Client: What chemical problem does this site on a BlaI/MecI/CopY family transcriptional regulator pose?

Consultant: It mixes hydrophobic helical surface with lysines and acidic residues, so a binder has to cover greasy side chains without burying charges unpaired. Nothing here is assayed: a model predicts every structure and every effect on binding.

Client: The target sequence is: MAQNQEISGAELTVMKALWQGNCPMKVQDVCDALSGSKWKYKTVATLLLRLEEKGAVICQKDGRTNCYTPVLDKEEYTKAQTKNFVQKLYNGSAKALAVSLFQSDDMTKDDIEEIRRLFDL

The starting minibinder is: SKEEKKEALSSLRQMYIFVVWVLELKGDKEQAEKIDELYEKKEYFLLLDEAREFFRALGKKGGVPDKAVDEVIEEFVERIEEALNN

Folding the sequences together gives this model.
Amino acid sequence: MAQNQEISGAELTVMKALWQGNCPMKVQDVCDALSGSKWKYKTVATLLLRLEEKGAVICQKDGRTNCYTPVLDKEEYTKAQTKNFVQKLYNGSAKALAVSLFQSDDMTKDDIEEIRRLFDL
Amino acid sequence: SKEEKKEALSSLRQMYIFVVWVLELKGDKEQAEKIDELYEKKEYFLLLDEAREFFRALGKKGGVPDKAVDEVIEEFVERIEEALNN
């Protein structure tokens, strides 16, 4: 569900902070993790609300404060996005690039098997 | 159009996630971090320059000529140029 639902670029930035942080995280904790990006508190709070509506995070009250934990798994999200990209290469003019992944020495057997399923090989 | 902009940015995001994923699998964390930084700073054309080199290297292992890689990258450049100019 959440893996295939469109997450905006800004929403992904928030998810990356949650995946790297010590959850549950308050809105301010996410802001602090994103200090280099200069996101305002209200913007981060809005993005977290949208992510909750999409089922990517859950919100839990700790006293008076909302705390957020990711439900969308980073590995599953990455696999879904990678699958979509590889399918675009396969259906377009770059089929050979997608096949080159099977020849990579740095790929595990599990990774190669996942890619084989994407190409119905 | 508004939908074309969303699709172009979504396709770029998927490409970026793929490149980082492969770089992390190869243990090249320094280059993966560089790609992450370019994407987060919205340096999309610099990101596409790095992606070109990545895909050229990947394609060489499979016998893919640089010209085929360049055509894919130029398509991304064109779509992103349209998305940002409209």

Each trial makes substitutions in the best binder so far, the parent sequence. The first pairs K61W in helix 3 with F76W in helix 4. How does it fare?

Consultant: The calculation strongly disfavors it. In the parent, K61 grazes the target's loop around S104, and F76 rests on target F85. With both tryptophans, no reliable pose emerges. Their bulk may be hard to accommodate, but neither is tested alone.

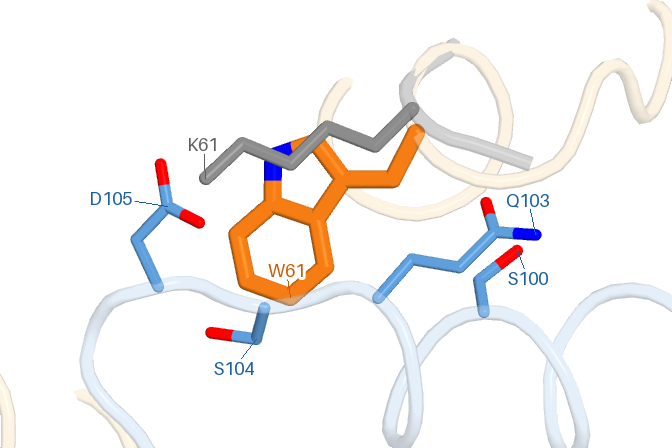
K61W overlaid on the parent's pose near target Q103, S104 and D105, with the old side chain gray, the new one orange and target residues blue. Throughout, dashed lines are the polar contacts of just the one model drawn; some don't hold up in repeat predictions, and the text doesn't count them.

Client: What about E7D in helix 1 with K61R?

Consultant: The score is essentially unchanged. Neither acid at binder position 7 makes a lasting contact. R61 forms a salt bridge with target D106, but the pair brings no net gain, so the parent stays.

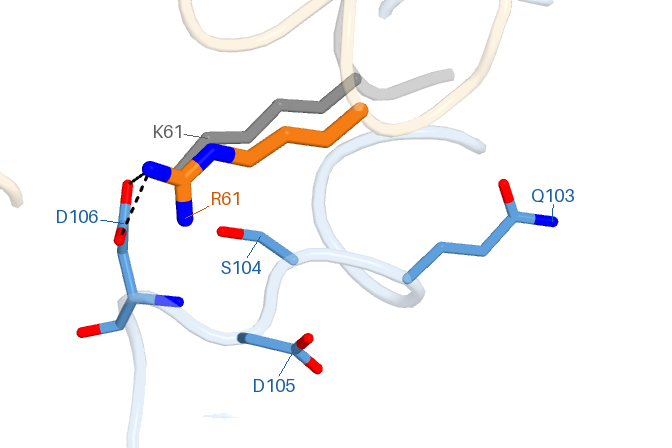
K61R beside target S104, D105 and D106.

Client: And M15A in helix 1 with V64N in a loop?

Consultant: This is far inferior by the score, with no dependable pose. M15 covers target F85 in the parent, and V64 covers target A96. Shortening one and making the other polar probably removes useful hydrophobic contact.

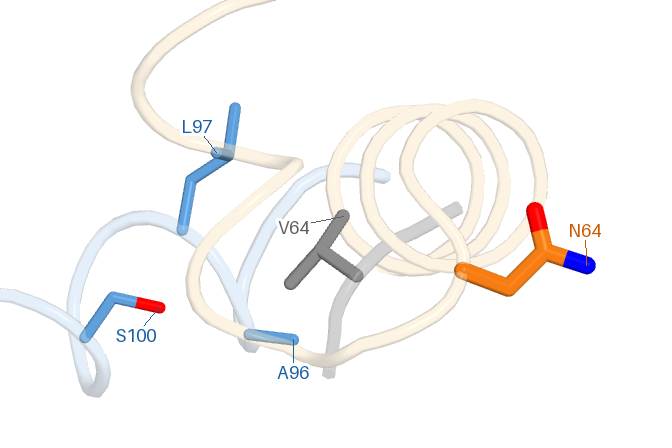
V64N overlaid on the parent's pose near target A96, L97 and S100.

Client: What comes of R13N in helix 1 and Y39M in helix 2?

Consultant: The calculation has no real preference, and the parent is kept. N13 retains arginine's hydrogen bond to the backbone of target I7, but gives up the salt bridge to E6 and nearby packing. Either residue at binder position 39 only skims target G9. That salt bridge appears dispensable.

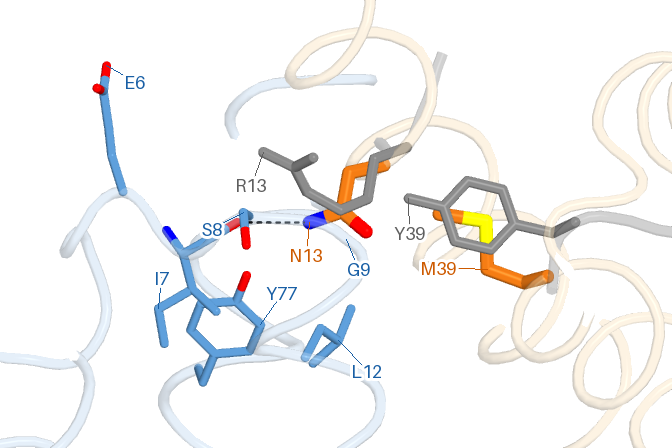
R13N and Y39M with target E6, I7, G9 and L12.

Client: How about R13M and W21Y, both in helix 1?

Consultant: They are predicted to stabilize the complex, and both enter the parent sequence. M13 abandons arginine's polar contacts and simply lies against target L12. Y21 keeps tryptophan's packing on target T78 and T82, loses M107 and I115, and hydrogen-bonds to E114. A ring that also pairs with an acid plausibly suits this partly polar spot, though the credit cannot be divided.

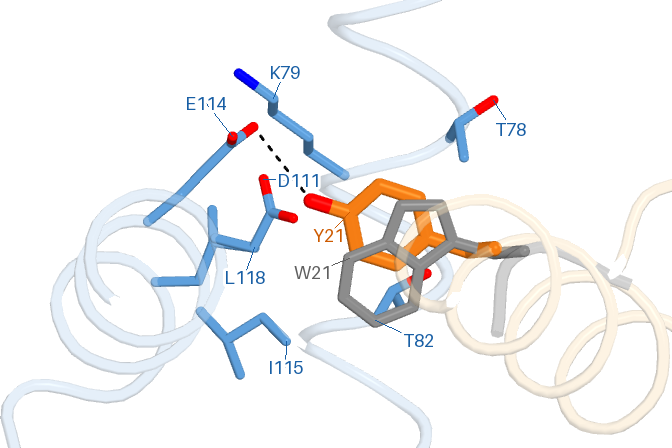
W21Y among target T78, T82, E114 and I115.

Client: What happens with F18N in helix 1 and G59D in helix 3?

Consultant: The modelled interface deteriorates sharply, leaving no trustworthy pose. The parent's F18 nestles among target T82, F85, V86 and L101, while G59 lies near target L97 and S100. An amide and a carboxylate would both be costly to shield from water there, so either could be responsible.

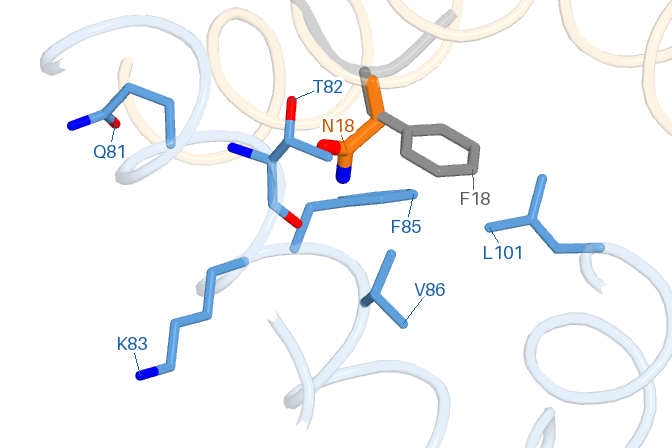
F18N overlaid on the parent's pose among target T82, F85, V86 and L101.

Client: And L25R in helix 1 with K61Q?

Consultant: They score level with the parent, which stands. R25 trades leucine's contact with target I115 for a salt bridge to D111. Q61 replaces lysine's salt bridge to target D105 with hydrogen bonds to S104 and the D105 backbone. Both positions seem to accept alternative polar contacts.

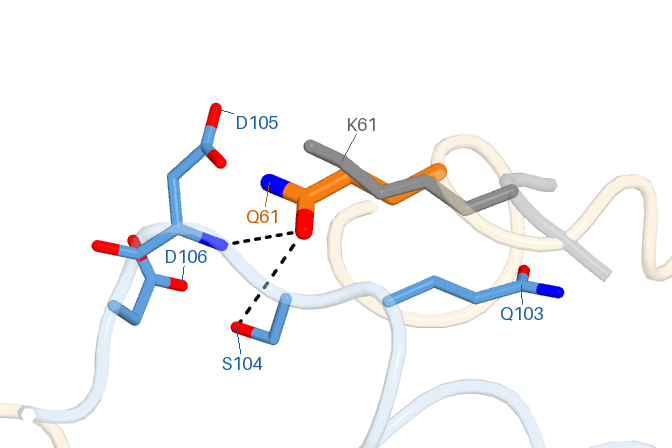
K61Q beside target S104, D105 and D106.

Client: What does M15A do alongside F18L?

Consultant: The pair is heavily disfavored by the calculation, and no pose is convincing. Both parent residues lie on target F85, and both replacements are smaller. I infer that this patch needs enough side-chain volume as well as hydrophobicity.

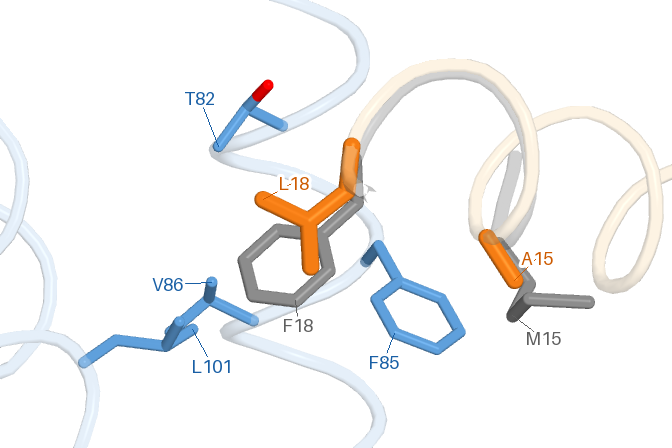
F18L and M15A overlaid near target T82, F85, V86 and L101.

Client: And Y21S with F76L?

Consultant: A large destabilization is predicted. Serine hardly reaches target T78 and T82 and loses tyrosine's hydrogen bond to E114. L76 gives up what is only a marginal contact with target F85 in this parent, so the missing tyrosine is the likelier cause.

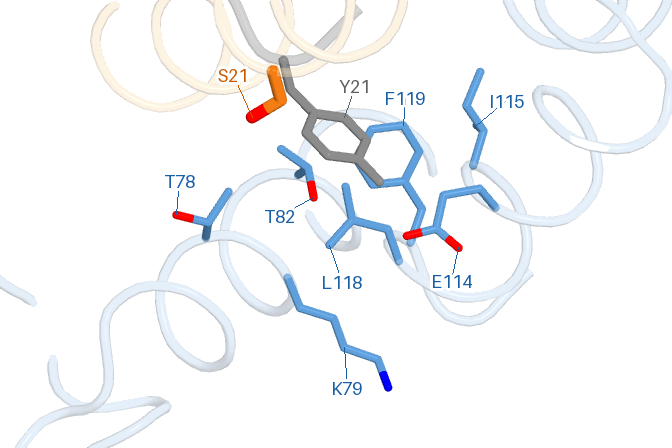
Y21S near target T78, T82 and E114.

Client: How does D36F in helix 2 fare with K61W?

Consultant: By the score it is much inferior. The binder's D36 forms a salt bridge with target K16, which phenylalanine merely brushes. W61 loses lysine's bridge to target D105 and sits loosely by Q103 and S104. Two charge pairs give way to rings with little to pack against, a plausible reason for the drop.

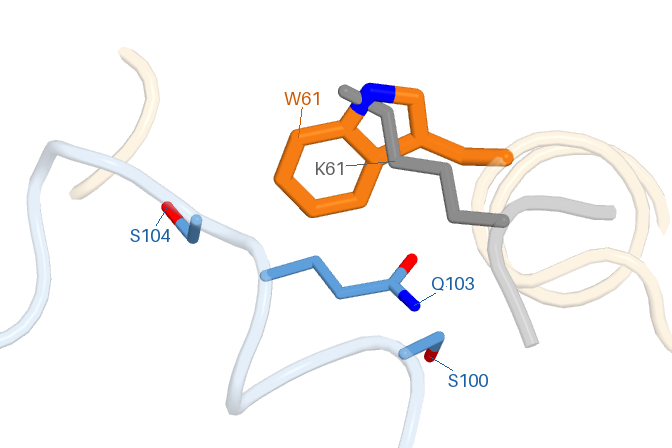
K61W near target S100, Q103 and S104, with the old binder laid onto the new pose.

Client: What about K6S in helix 1 with K61E?

Consultant: Predicted stability hardly moves, and the parent is retained. Binder position 6 has no persistent contact either way. E61 hydrogen-bonds to target S104 and the backbone of D105 and D106, perhaps offsetting repulsion from D106. A positive charge seems unnecessary here.

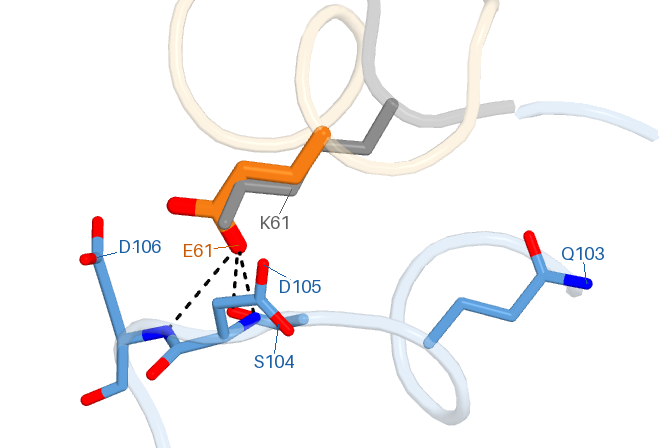
K61E beside target S104, D105 and D106.

Client: And I17L in helix 1 with F55M in helix 3?

Consultant: The modelled interface deteriorates, plainly but not drastically. Leucine keeps isoleucine's contacts with target Y77 and Q81, but exchanges T78 for L12. M55 holds on to target F85 and adds L97. Isoleucine's branching may fit better, but the contacts offer no clear explanation.

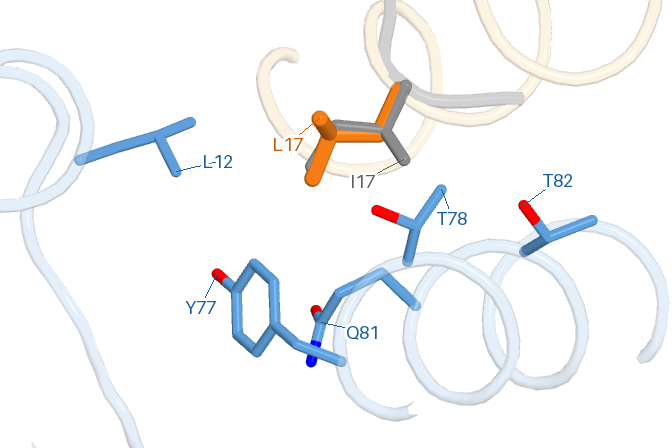
I17L among target L12, Y77, T78 and Q81.

Client: What of Y16F in helix 1 with K61W?

Consultant: The calculation disfavors them by a wide margin. Removing the binder's tyrosine hydroxyl removes its hydrogen bond to target K16. W61 now packs against target S104, D106 and M107 and hydrogen-bonds to S104, but lacks lysine's salt bridge. Tryptophan here has accompanied a large drop with three different partners, which makes it suspect.

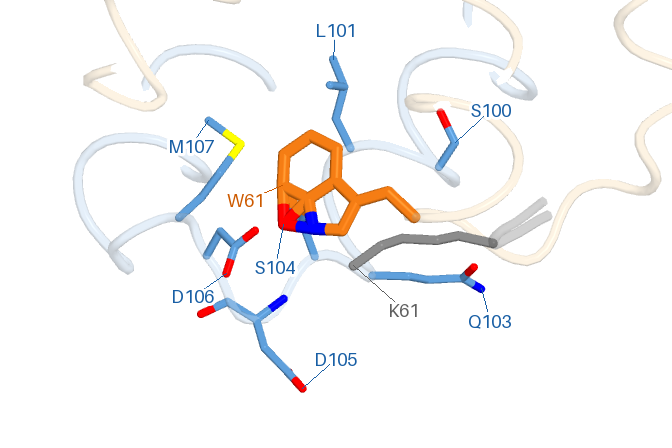
K61W beside target S104, D106 and M107.

Client: And Y16H with F18M?

Consultant: This variant is superior by the score and becomes the parent sequence. The binder's H16 preserves tyrosine's hydrogen bond to target K16. M18 keeps phenylalanine's packing on target T82 and F85, but not V86 or L101. Elsewhere, binder S11 bonds to target K88 and binder F76 settles on F85. Flexible methionine may let its neighbors seat better, though its share of the gain is unknown.

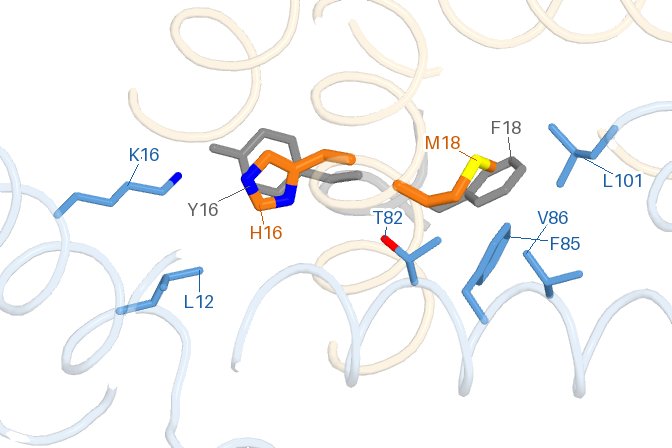
F18M and Y16H with target K16, T82, F85, V86 and L101.

Client: How do I17M and K61M fare?

Consultant: They are predicted to destabilize the complex greatly. M17 touches target Y77 and T78 but loses isoleucine's contacts with L12 and Q81. M61 leans on target S104 and cannot form the salt bridge that lysine makes with D106 in this parent. Both losses could matter.

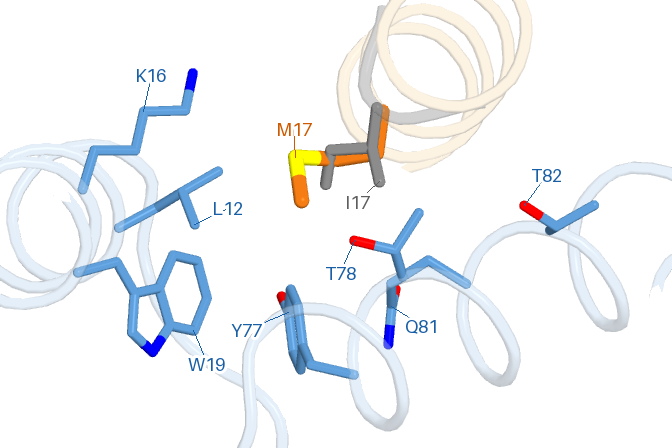
I17M among target L12, Y77, T78 and Q81.

Client: What about M13R with M15L?

Consultant: The result is far inferior by the score, without a credible pose. In the parent, these methionines cover target L12 and F85 respectively. Arginine at position 13 is compatible with a pose in the starting binder, so suspicion falls more on leucine, which has less reach than methionine.

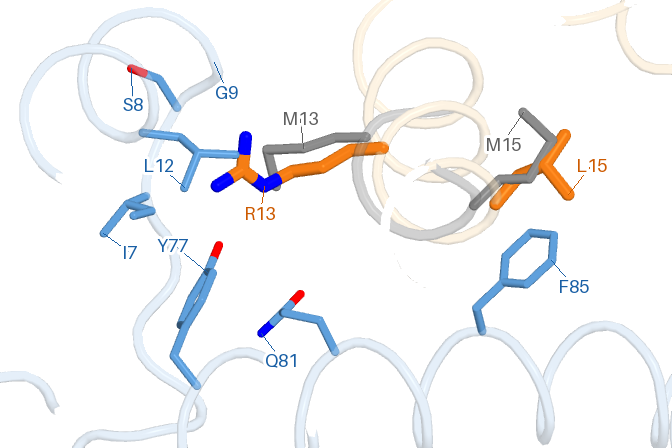
M13R and M15L overlaid on the parent's pose near target I7, L12 and F85.

Client: And I17Q with M18L?

Consultant: The modelled interface deteriorates severely. Of isoleucine's partners, glutamine keeps only target Q81, leaving L12, Y77 and T78. L18 adds target V86 and L101 to methionine's contacts, so touching more of that patch does not ensure a better prediction. Polarity at position 17 may be the cost, although leucine at 18 also features in an earlier large drop.

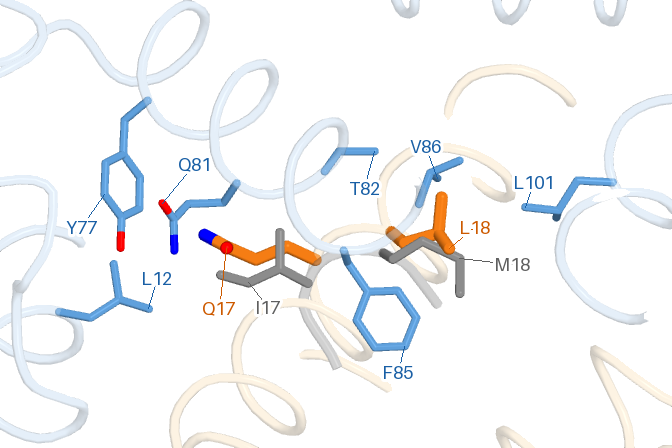
I17Q and M18L with target L12, Y77, Q81, T82 and F85.

Client: What does F55I do with K61Y?

Consultant: The calculation clearly disfavors the pair, though less steeply. The pose shifts: I55 leaves phenylalanine's partner, target L97, for F85, L89 and a backbone hydrogen bond with Y90. Y61 gives up lysine's bridge to target D106, meets L118 and hydrogen-bonds to E114. Binder Y21 loses its own bond to E114, so the new contacts may come at the expense of better ones.

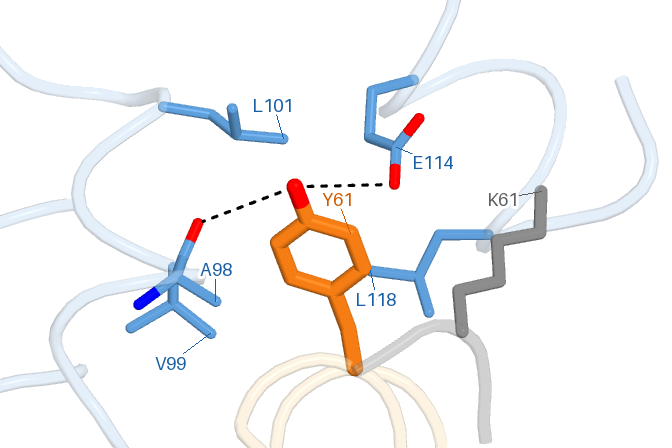
K61Y near target E114 and L118, with the old binder laid onto the new pose.

Client: Which design comes out best overall?

Consultant: The one carrying R13M, Y16H, F18M and W21Y. It is far superior to the start by the score, and its interface is predicted with confidence.

Its sequence is: SKEEKKEALSSLMQMHIMVVYVLELKGDKEQAEKIDELYEKKEYFLLLDEAREFFRALGKKGGVPDKAVDEVIEEFVERIEEALNN

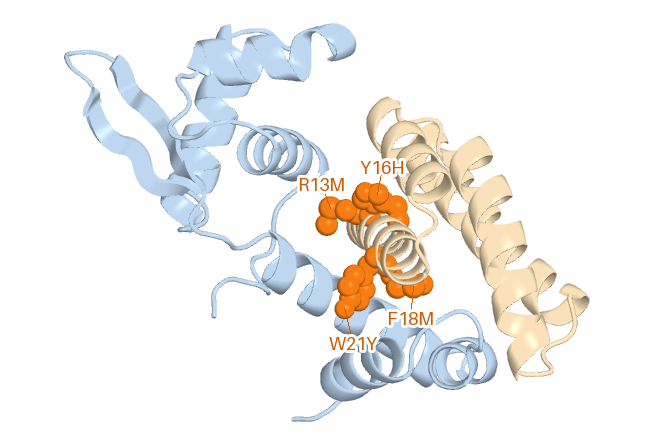
The final complex, with the target pale blue, the binder pale orange and side chains that differ from the start as orange spheres.

Client: What does this target want from a binder?

Consultant: The predictions favor a hydrophobic face on helix 1, with the caution that every substitution is judged in a pair. Binder M15 and M18 cover target F85, helped by F76. Binder I17 spans target L12, Y77, T78 and Q81, with M13 also on L12. Position 21 suits a ring that lies on target T78 and T82 and hydrogen-bonds to E114. Binder F55, L58 and V64 extend the nonpolar cover over target A96, L97 and L101.

Around that core, the predictions favor polar partners: binder H16, D36 and E40 for target K16, and binder E7, S11 and Q14 for target K88. Position 61, by the target's acidic loop, tolerates lysine, arginine, glutamine or glutamate.

Every variant with an aromatic residue or methionine at 61 is disfavored. So is every one that replaces M15 or I17, puts leucine or asparagine at 18, shrinks 21 to serine, or swaps a polar partner of target K16 for phenylalanine. On these predictions, those are the changes to avoid.